# Side-chain substitutions in a minibinder against a site-specific integrase

The target, a site-specific integrase from Eubacteriales (possibly just one domain), presented a mixed surface of hydrocarbon side chains, charged groups and exposed loop backbone. A 66-residue binder had to cover the nonpolar parts without stranding the polar ones. All structures and all gains and losses described here were computed, not measured.

Target sequence: MKLKDAIEEWLDELDIEKASKETIRAYTNSLKVFSKYMCDSTKLDNIKAIHIKEFAKFNKERGLKIKTQNGHISIISVLYTYLVDEVIVSKNLGYSVKLVNGNDKKEIEVLPKIKLKH

Starting binder: MEEKVKKEAEKFLEKRPKSRKNKRDLKNYGYALLWAFDDDDDDDEDYEKFYKIAEKLAEEFLKKYQ

A model of the two together, with the target as the first chain:
């Protein structure tokens, strides 16, 4: 089963469950980014925890806000909850990356700030 | 927005008895929906707020579904 097809199946299920337009739009947009990163033809069996970690790193390195980084990871985790419950995959690979919380990522700046462009 | 997220999550959790008892799953459901309903692309401090709300909702759902 291709990742692209699994995403479409899940989004169809959300529509049947009467998910709001905001939910469908946000999940579609987020998973489009993930699917493009992995390549649309990628099979689920070839996706491993390391790929989810690399996607999270890619998002961080390209400068996404932490709120958005967490958005992507939470949506991938919810997708994999569906895939596990449908017995399409055996593990929730979204568990490989924790959401960033305020205490873990809010660094106390102890060095002089050098940012002169605000 | 918190009540809107709660009602939306209930649509999906009704069919997910394992996730209803799993705090990590509940937190991910809550965060994903908070982000989906947020149309404001503000600074990094909003992620702390969303994270805390997602934790609060997860705890509320755990109590509800016991």
């Amino acid at each position: 089963m291709k990742l692209k097809d699994a995403i479409e199946e899940w989004l169809d299920e959300l529509d049947i469950e009467k998910a709001s337009k905001e939910t469908i739009r946000a999940y579609t947009n987020s998973l489009k980014v993930f699917s493009k990163y992995m390549c649309d033809s990628t099979k689920l069996d070839n996706i491993k925890a390391i790929h989810i970690k690399e996607f999270a790193k890619f998002n961080k390195e390209r400068g996404l806000k932490i709120k958005t980084q967490n958005g992507h990871i939470s949506i991938i985790s919810v997708l994999y909850t569906y895939l596990v419950d449908e017995v399409i995959v055996s593990k929730n690979l979204g568990y490989s990356v924790k959401l960033v919380n305020g205490n873990d990522k809010k660094e106390i700046e102890v060095l002089p700030k050098i940012k002169l462009k605000h | 927005m918190e009540e809107k997220v709660k009602k939306e999550a209930e649509k999906f959790l009704e069919k997910r008895p394992k996730s209803r008892k799993n705090k990590r799953d509940l937190k991910n459901y809550g965060y994903a929906l908070l982000w989906a309903f947020d149309d404001d692309d503000d600074d990094d401090e909003d992620y702390e707020k969303f994270y805390k709300i997602a934790e609060k909702l997860a705890e509320e759902f755990l109590k509800k579904y016991q």

Each variant was compared with the template, the best design up to that point. Substitutions always refer to the binder.

## Y29F/A32F/D44L

Y29F/A32F/D44L scored far below the starting design. Binder Ala32 had sat against target Tyr27, Ser74 and Ile75, its backbone hydrogen-bonded to Ser74. Phenylalanine reached target Thr23 but lost Ser74, suggesting too little room for a ring. Phe29 still touched target Val78, and Leu44 met target Lys65.

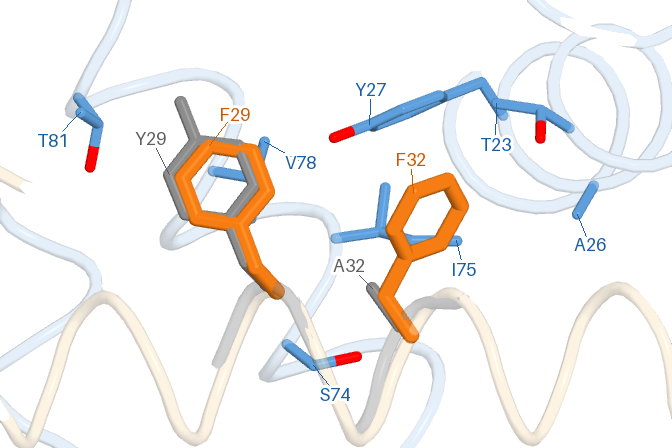
A32F and Y29F near target Tyr27, Ser74, Ile75 and Val78, with old side chains gray, new ones orange and target residues blue. These views use one predicted model apiece and draw its polar contacts as dashes; the text counts only contacts that most of the models share.

## R16K/S19E

This pair was predicted to bind worse. Binder Arg16, in a loop, had formed a salt bridge with target Asp85, which the shorter lysine hardly reached. Glu19 found no lasting partner and may have been repelled by nearby target acids.

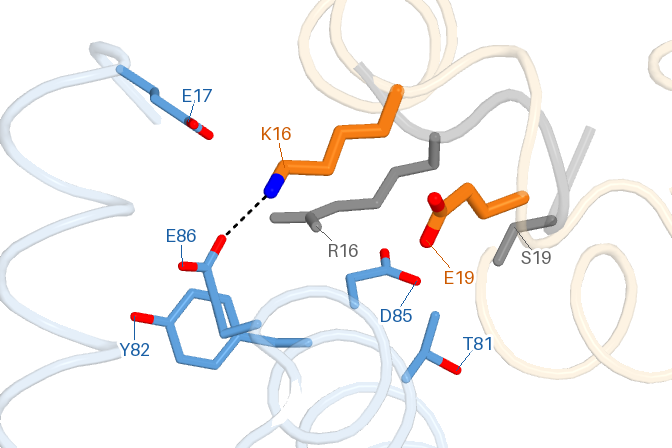
R16K and S19E beside target Glu17, Asp85 and Glu86.

## R24K/Y31F/W35F

These three helix 3 substitutions scored below the template. Lys24 lost arginine's hydrogen bond to the backbone of target Tyr95, Phe31 lost tyrosine's to the backbone of target Lys67, and Phe35 no longer reached target Ser30. Most packing survived, so the polar losses may have mattered.

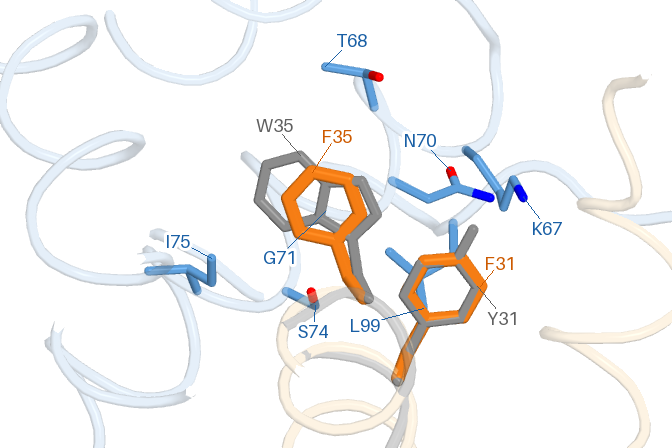
Y31F and W35F against target Lys67, Gly71, Ile75 and Leu99.

## Y31F/W35Y/E48K

Y31F/W35Y/E48K scored above the template and replaced it. Phe31 again lost its hydrogen bond but covered target Asn70, Gly71, Ser74 and Leu99. Tyr35 lay on target Lys67, Thr68, Gly71 and Ile75, and Lys48 kept the contact with target Gly102. No new contact explained the gain, but Y31F was evidently tolerable, pointing to R24K or W35F in the previous loss.

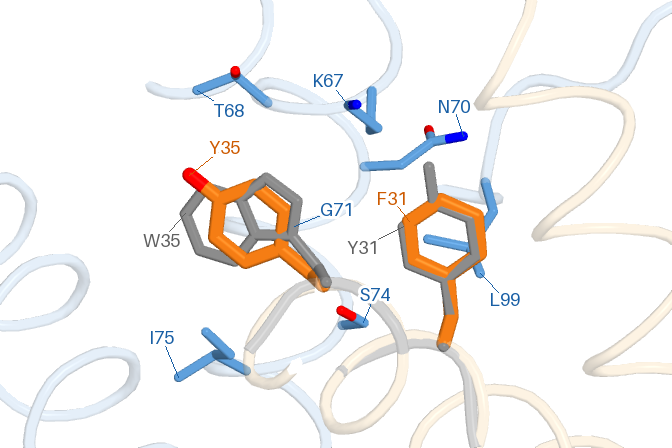
Y31F and W35Y around target Lys67, Thr68, Gly71 and Ser74.

## R24Q/F31Y/F37W

Predicted binding was worse for this variant. Tyr31 regained its bond to the target Lys67 backbone, and Trp37 hydrogen-bonded to target Ser20 and Thr23. However, Gln24 lost arginine's bonds to the backbone of target Tyr95 and Val97, and binder Ala32 lost its bond to target Ser74. The new bonds apparently did not compensate.

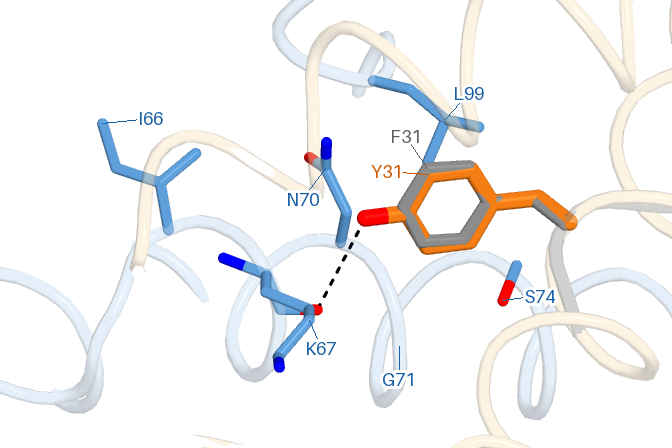
F31Y beside target Lys67, Asn70 and Leu99.

## F31P/Y47R

F31P/Y47R scored far below the template, and the binder could not be placed reliably. Proline removed the ring over target Gly71 and probably distorted helix 3. Arginine replaced a helix 4 ring that had rested on target Ile66, Lys67, Val100 and Asn101.

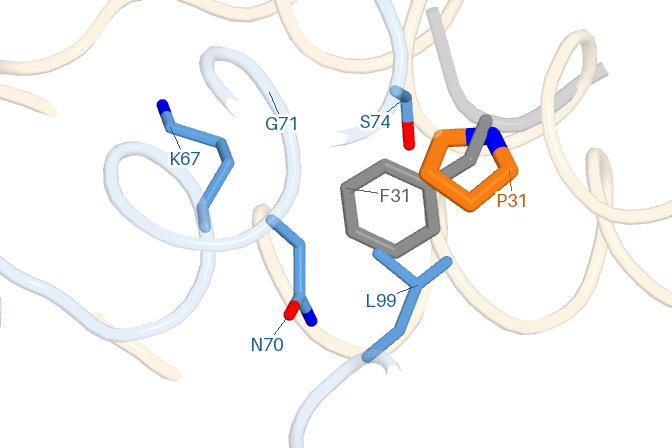
F31P with target Asn70, Gly71, Ser74 and Leu99.

## A36S/Y47L

This combination was predicted to bind much worse. Leu47 kept target Ile66, Val100 and Asn101 but lost Lys67, as did binder Asp38. Ser36, like alanine, only grazed the target. Thinner coverage of that lysine may have contributed, though the changes looked small for such a drop.

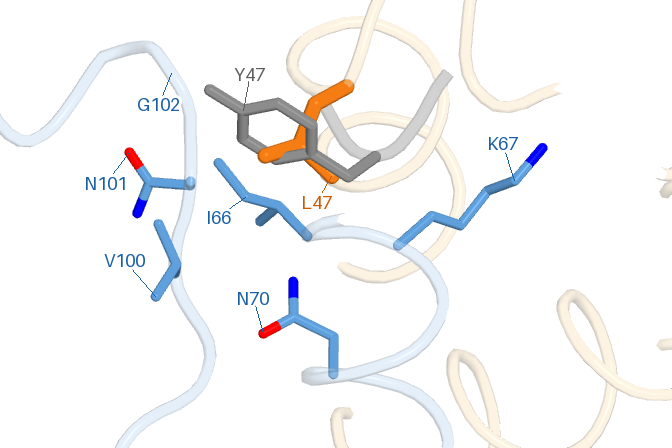
Y47L among target Ile66, Lys67, Val100 and Asn101.

## F12L/D46V

F12L/D46V scored above the template and was carried forward. In helix 1, Leu12 kept target Leu14 and Ala19 while leaving Glu17, and binder Lys11 gained packing against target Lys18. Val46 gave up a salt bridge to target Lys67 but still lay against it. Aliphatic groups may have suited both spots, since much of a lysine is hydrocarbon.

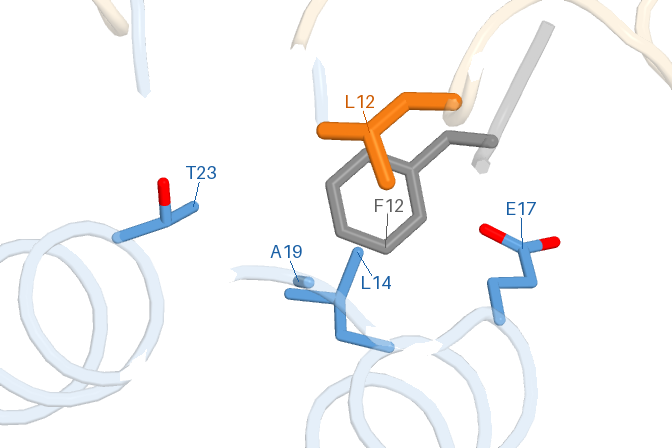
F12L near target Leu14, Glu17 and Ala19.

## R16N/R24M/D25E

The new template scored far above this variant. Neutral Asn16 lost arginine's salt bridges to target Glu17 and Asp85, and Met24 touched target Tyr95 without bonding to its backbone. Glu25 kept aspartate's hydrogen bond to Tyr95 and added packing. Removing the two guanidinium groups was the likeliest cost.

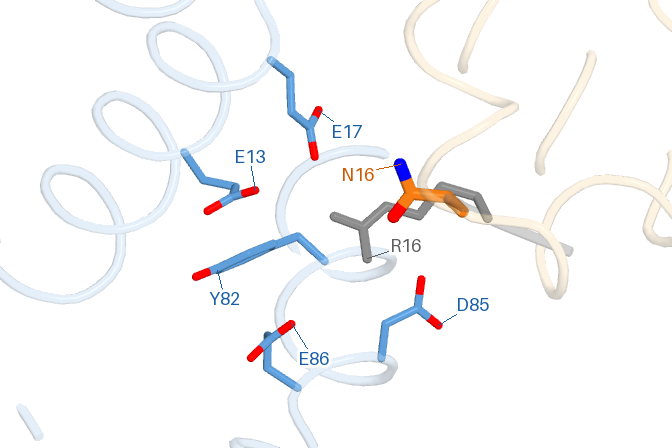
R16N facing target Glu17 and Asp85.

## R24L/F31L/L33E

Predicted binding was far worse, with no dependable model of the complex. Leu24 could not offer side-chain hydrogen bonds, Leu31 lacked a flat ring, and Glu33 put a charge where leucine had touched target Thr23. Any of these could have unseated helix 3.

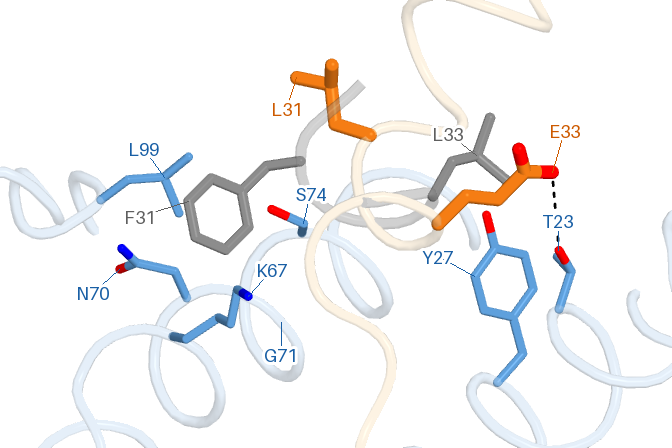
F31L and L33E with target Thr23, Tyr27, Gly71 and Leu99.

## Y29R/E60M

Y29R/E60M scored far below the template. Arg29 still touched target Val78, and position 60 remained outside the interface. Binder Ala32 lost its bond to target Ser74, and binder Val46 left target Lys67. A charged group beside valine may have shifted the binder, despite new hydrogen bonds elsewhere.

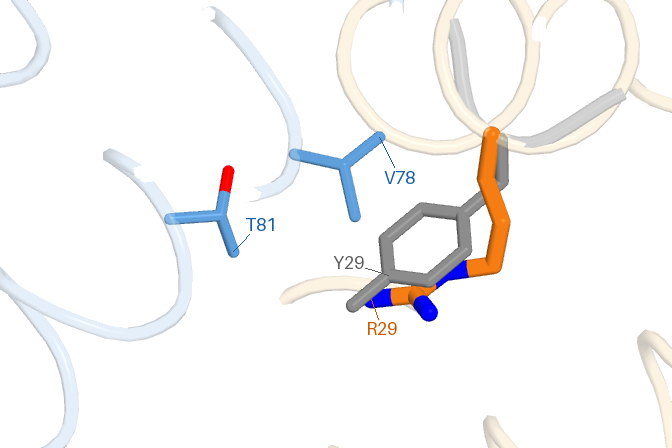
Y29R beside target Val78 and Thr81.

## Y47R/E59L

These substitutions were predicted to bind far worse. Arg47 kept target Ile66 and bonded to the Gly102 backbone, but abandoned Lys67 and Val100, perhaps repelled by the lysine. Leu59 made no lasting contact, and binder Arg16 lost its salt bridge to target Asp85.

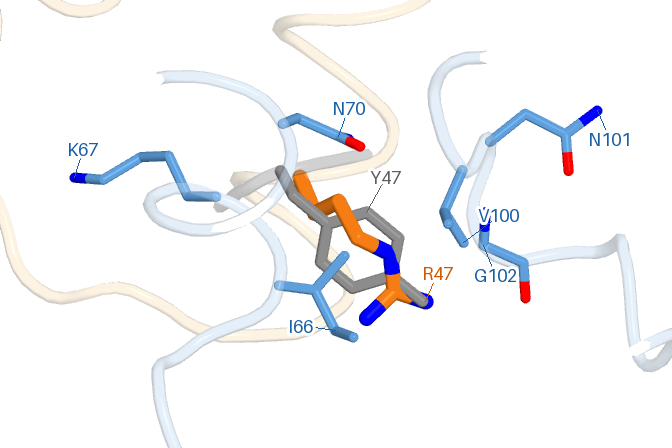
Y47R near target Ile66, Lys67 and Gly102.

## F37L/D43T/Y47N

F37L/D43T/Y47N scored above the template and took its place. Asn47 stayed against target Ile66 and Lys67 while hydrogen-bonding to Asn70 and the backbone of Val100 and Asn101. A compact amide, able to donate and accept, plausibly suited this loop edge, though it was never tested alone. Leu37 kept target Glu22 but left Ser20, Thr43 brushed target Lys67, and binder Asp38 lost its salt bridge to that lysine.

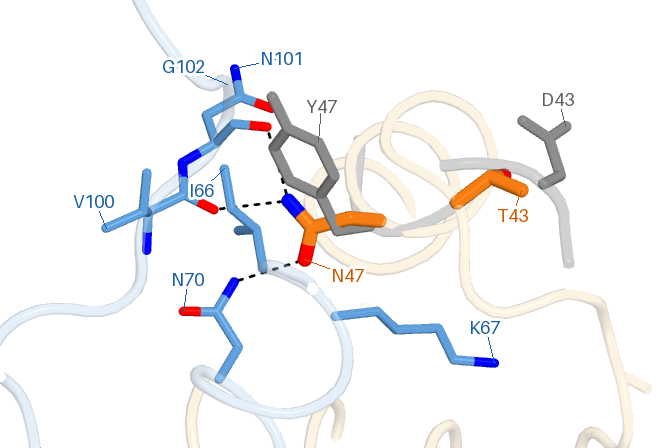
Y47N and D43T by target Lys67, Asn70, Val100 and Asn101.

## F31H/A36T

This pair scored far below the new template. Of phenylalanine's target partners, the smaller, more polar His31 kept only Leu99. Thr36 added target Thr23 and Ala26 to alanine's contact with Tyr27, and its branch may have pushed helix 3 outward, since binder Asn28 also lost target Ser74.

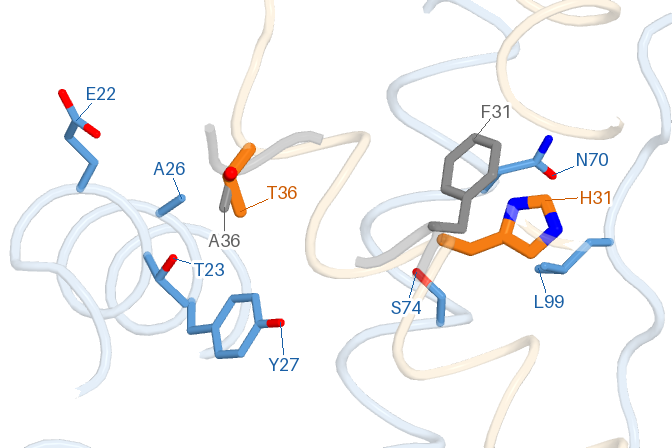
F31H and A36T with target Thr23, Ala26, Tyr27 and Leu99.

## L33H/D44L

L33H/D44L was predicted to bind much worse. His33 traded packing on target Thr23 for a hydrogen bond to Tyr27, and Leu44 reached target Gly102. Binder Glu8 lost its bond to the target Ser20 backbone, and binder Ala32 its bond to target Ser74, suggesting that the new contacts disturbed the fit.

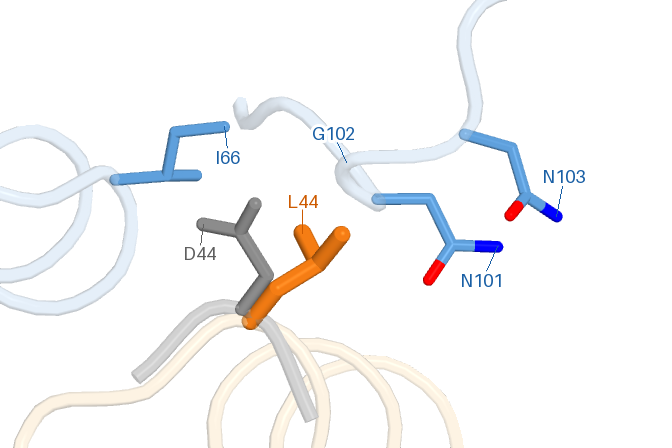
D44L near target Ile66 and Gly102.

## N22F/F31L

The template scored far above N22F/F31L. Phe22 found no stable partner, while Leu31 left target Asn70 and Gly71 and only skimmed Ser74 and Leu99. Binder Arg24 also lost its bonds to the target backbone. Leucine seemed unable to replace a ring on this shallow surface.

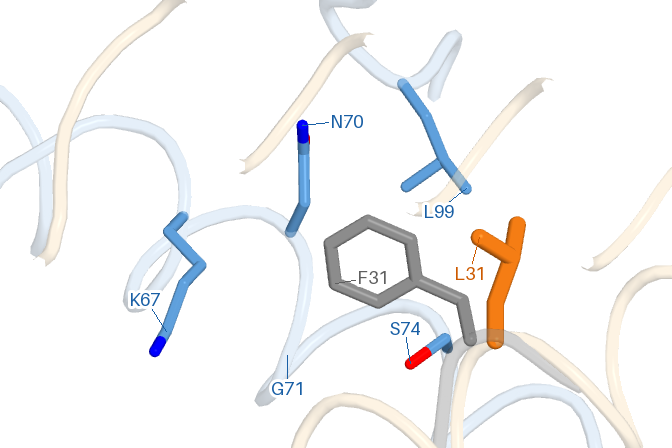
F31L opposite target Asn70, Gly71, Ser74 and Leu99.

## Y29M/F31R/F50N

This variant also scored far below the template. Met29 lost firm packing on target Val78 and Thr81, Arg31 kept only target Leu99, and Asn50 scarcely touched target Lys67. With these aromatic rings removed together, the loss could not be assigned to one.

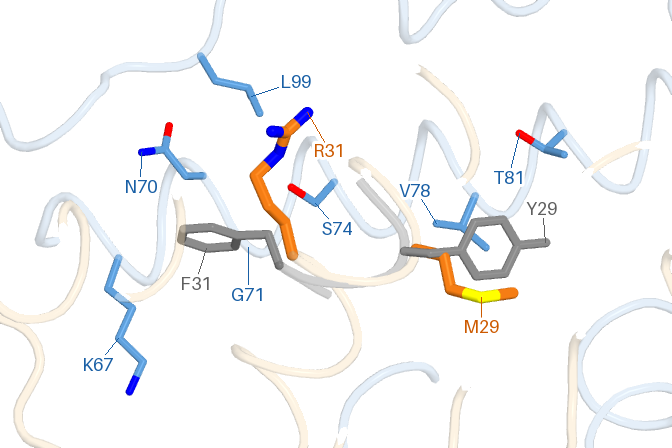
F31R and Y29M with target Gly71, Val78, Thr81 and Leu99.

## The resulting design

The best design was the F37L/D43T/Y47N variant, which also carried Y31F/W35Y/E48K and F12L/D46V. It was predicted to bind far better than the starting binder, with a confidently modelled interface.

Final binder: MEEKVKKEAEKLLEKRPKSRKNKRDLKNYGFALLYALDDDDDTDEVNKKFYKIAEKLAEEFLKKYQ

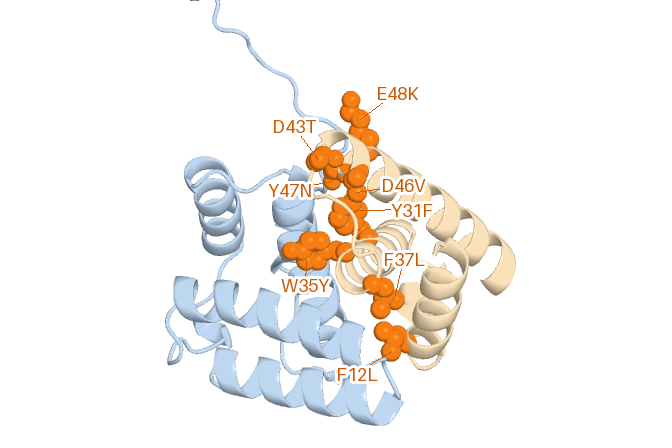
The final complex, with the target pale blue, the binder pale orange and side chains that differ from the start as orange spheres.

## What the predictions favored

Binder helix 3 carried the center of the interface. The predictions favored Phe31 and Tyr35 around target Gly71, where the missing side chain leaves room for rings, and Tyr29 over target Val78. Between them they favored small Ala32 and Ala36 against target Tyr27, with nonpolar Leu33 on target Thr23.

At the edges, the preferred design used binder Arg16 against target Glu17 and Asp85, binder Arg24 against the backbone of target Tyr95 and Val97, and binder Asn47 against target Asn70, Val100 and Asn101. Binder Glu8 bonded to target Ser20, binder Leu12 covered target Leu14, and binder Val46 and Phe50 flanked target Lys67.

The predictions argued against replacing either arginine, enlarging positions 32 or 36, putting polar groups at 33, using anything but phenylalanine or tyrosine at 31 among the residues tried, and placing leucine or arginine at 47. Because substitutions always came in groups, each of these preferences remained an inference.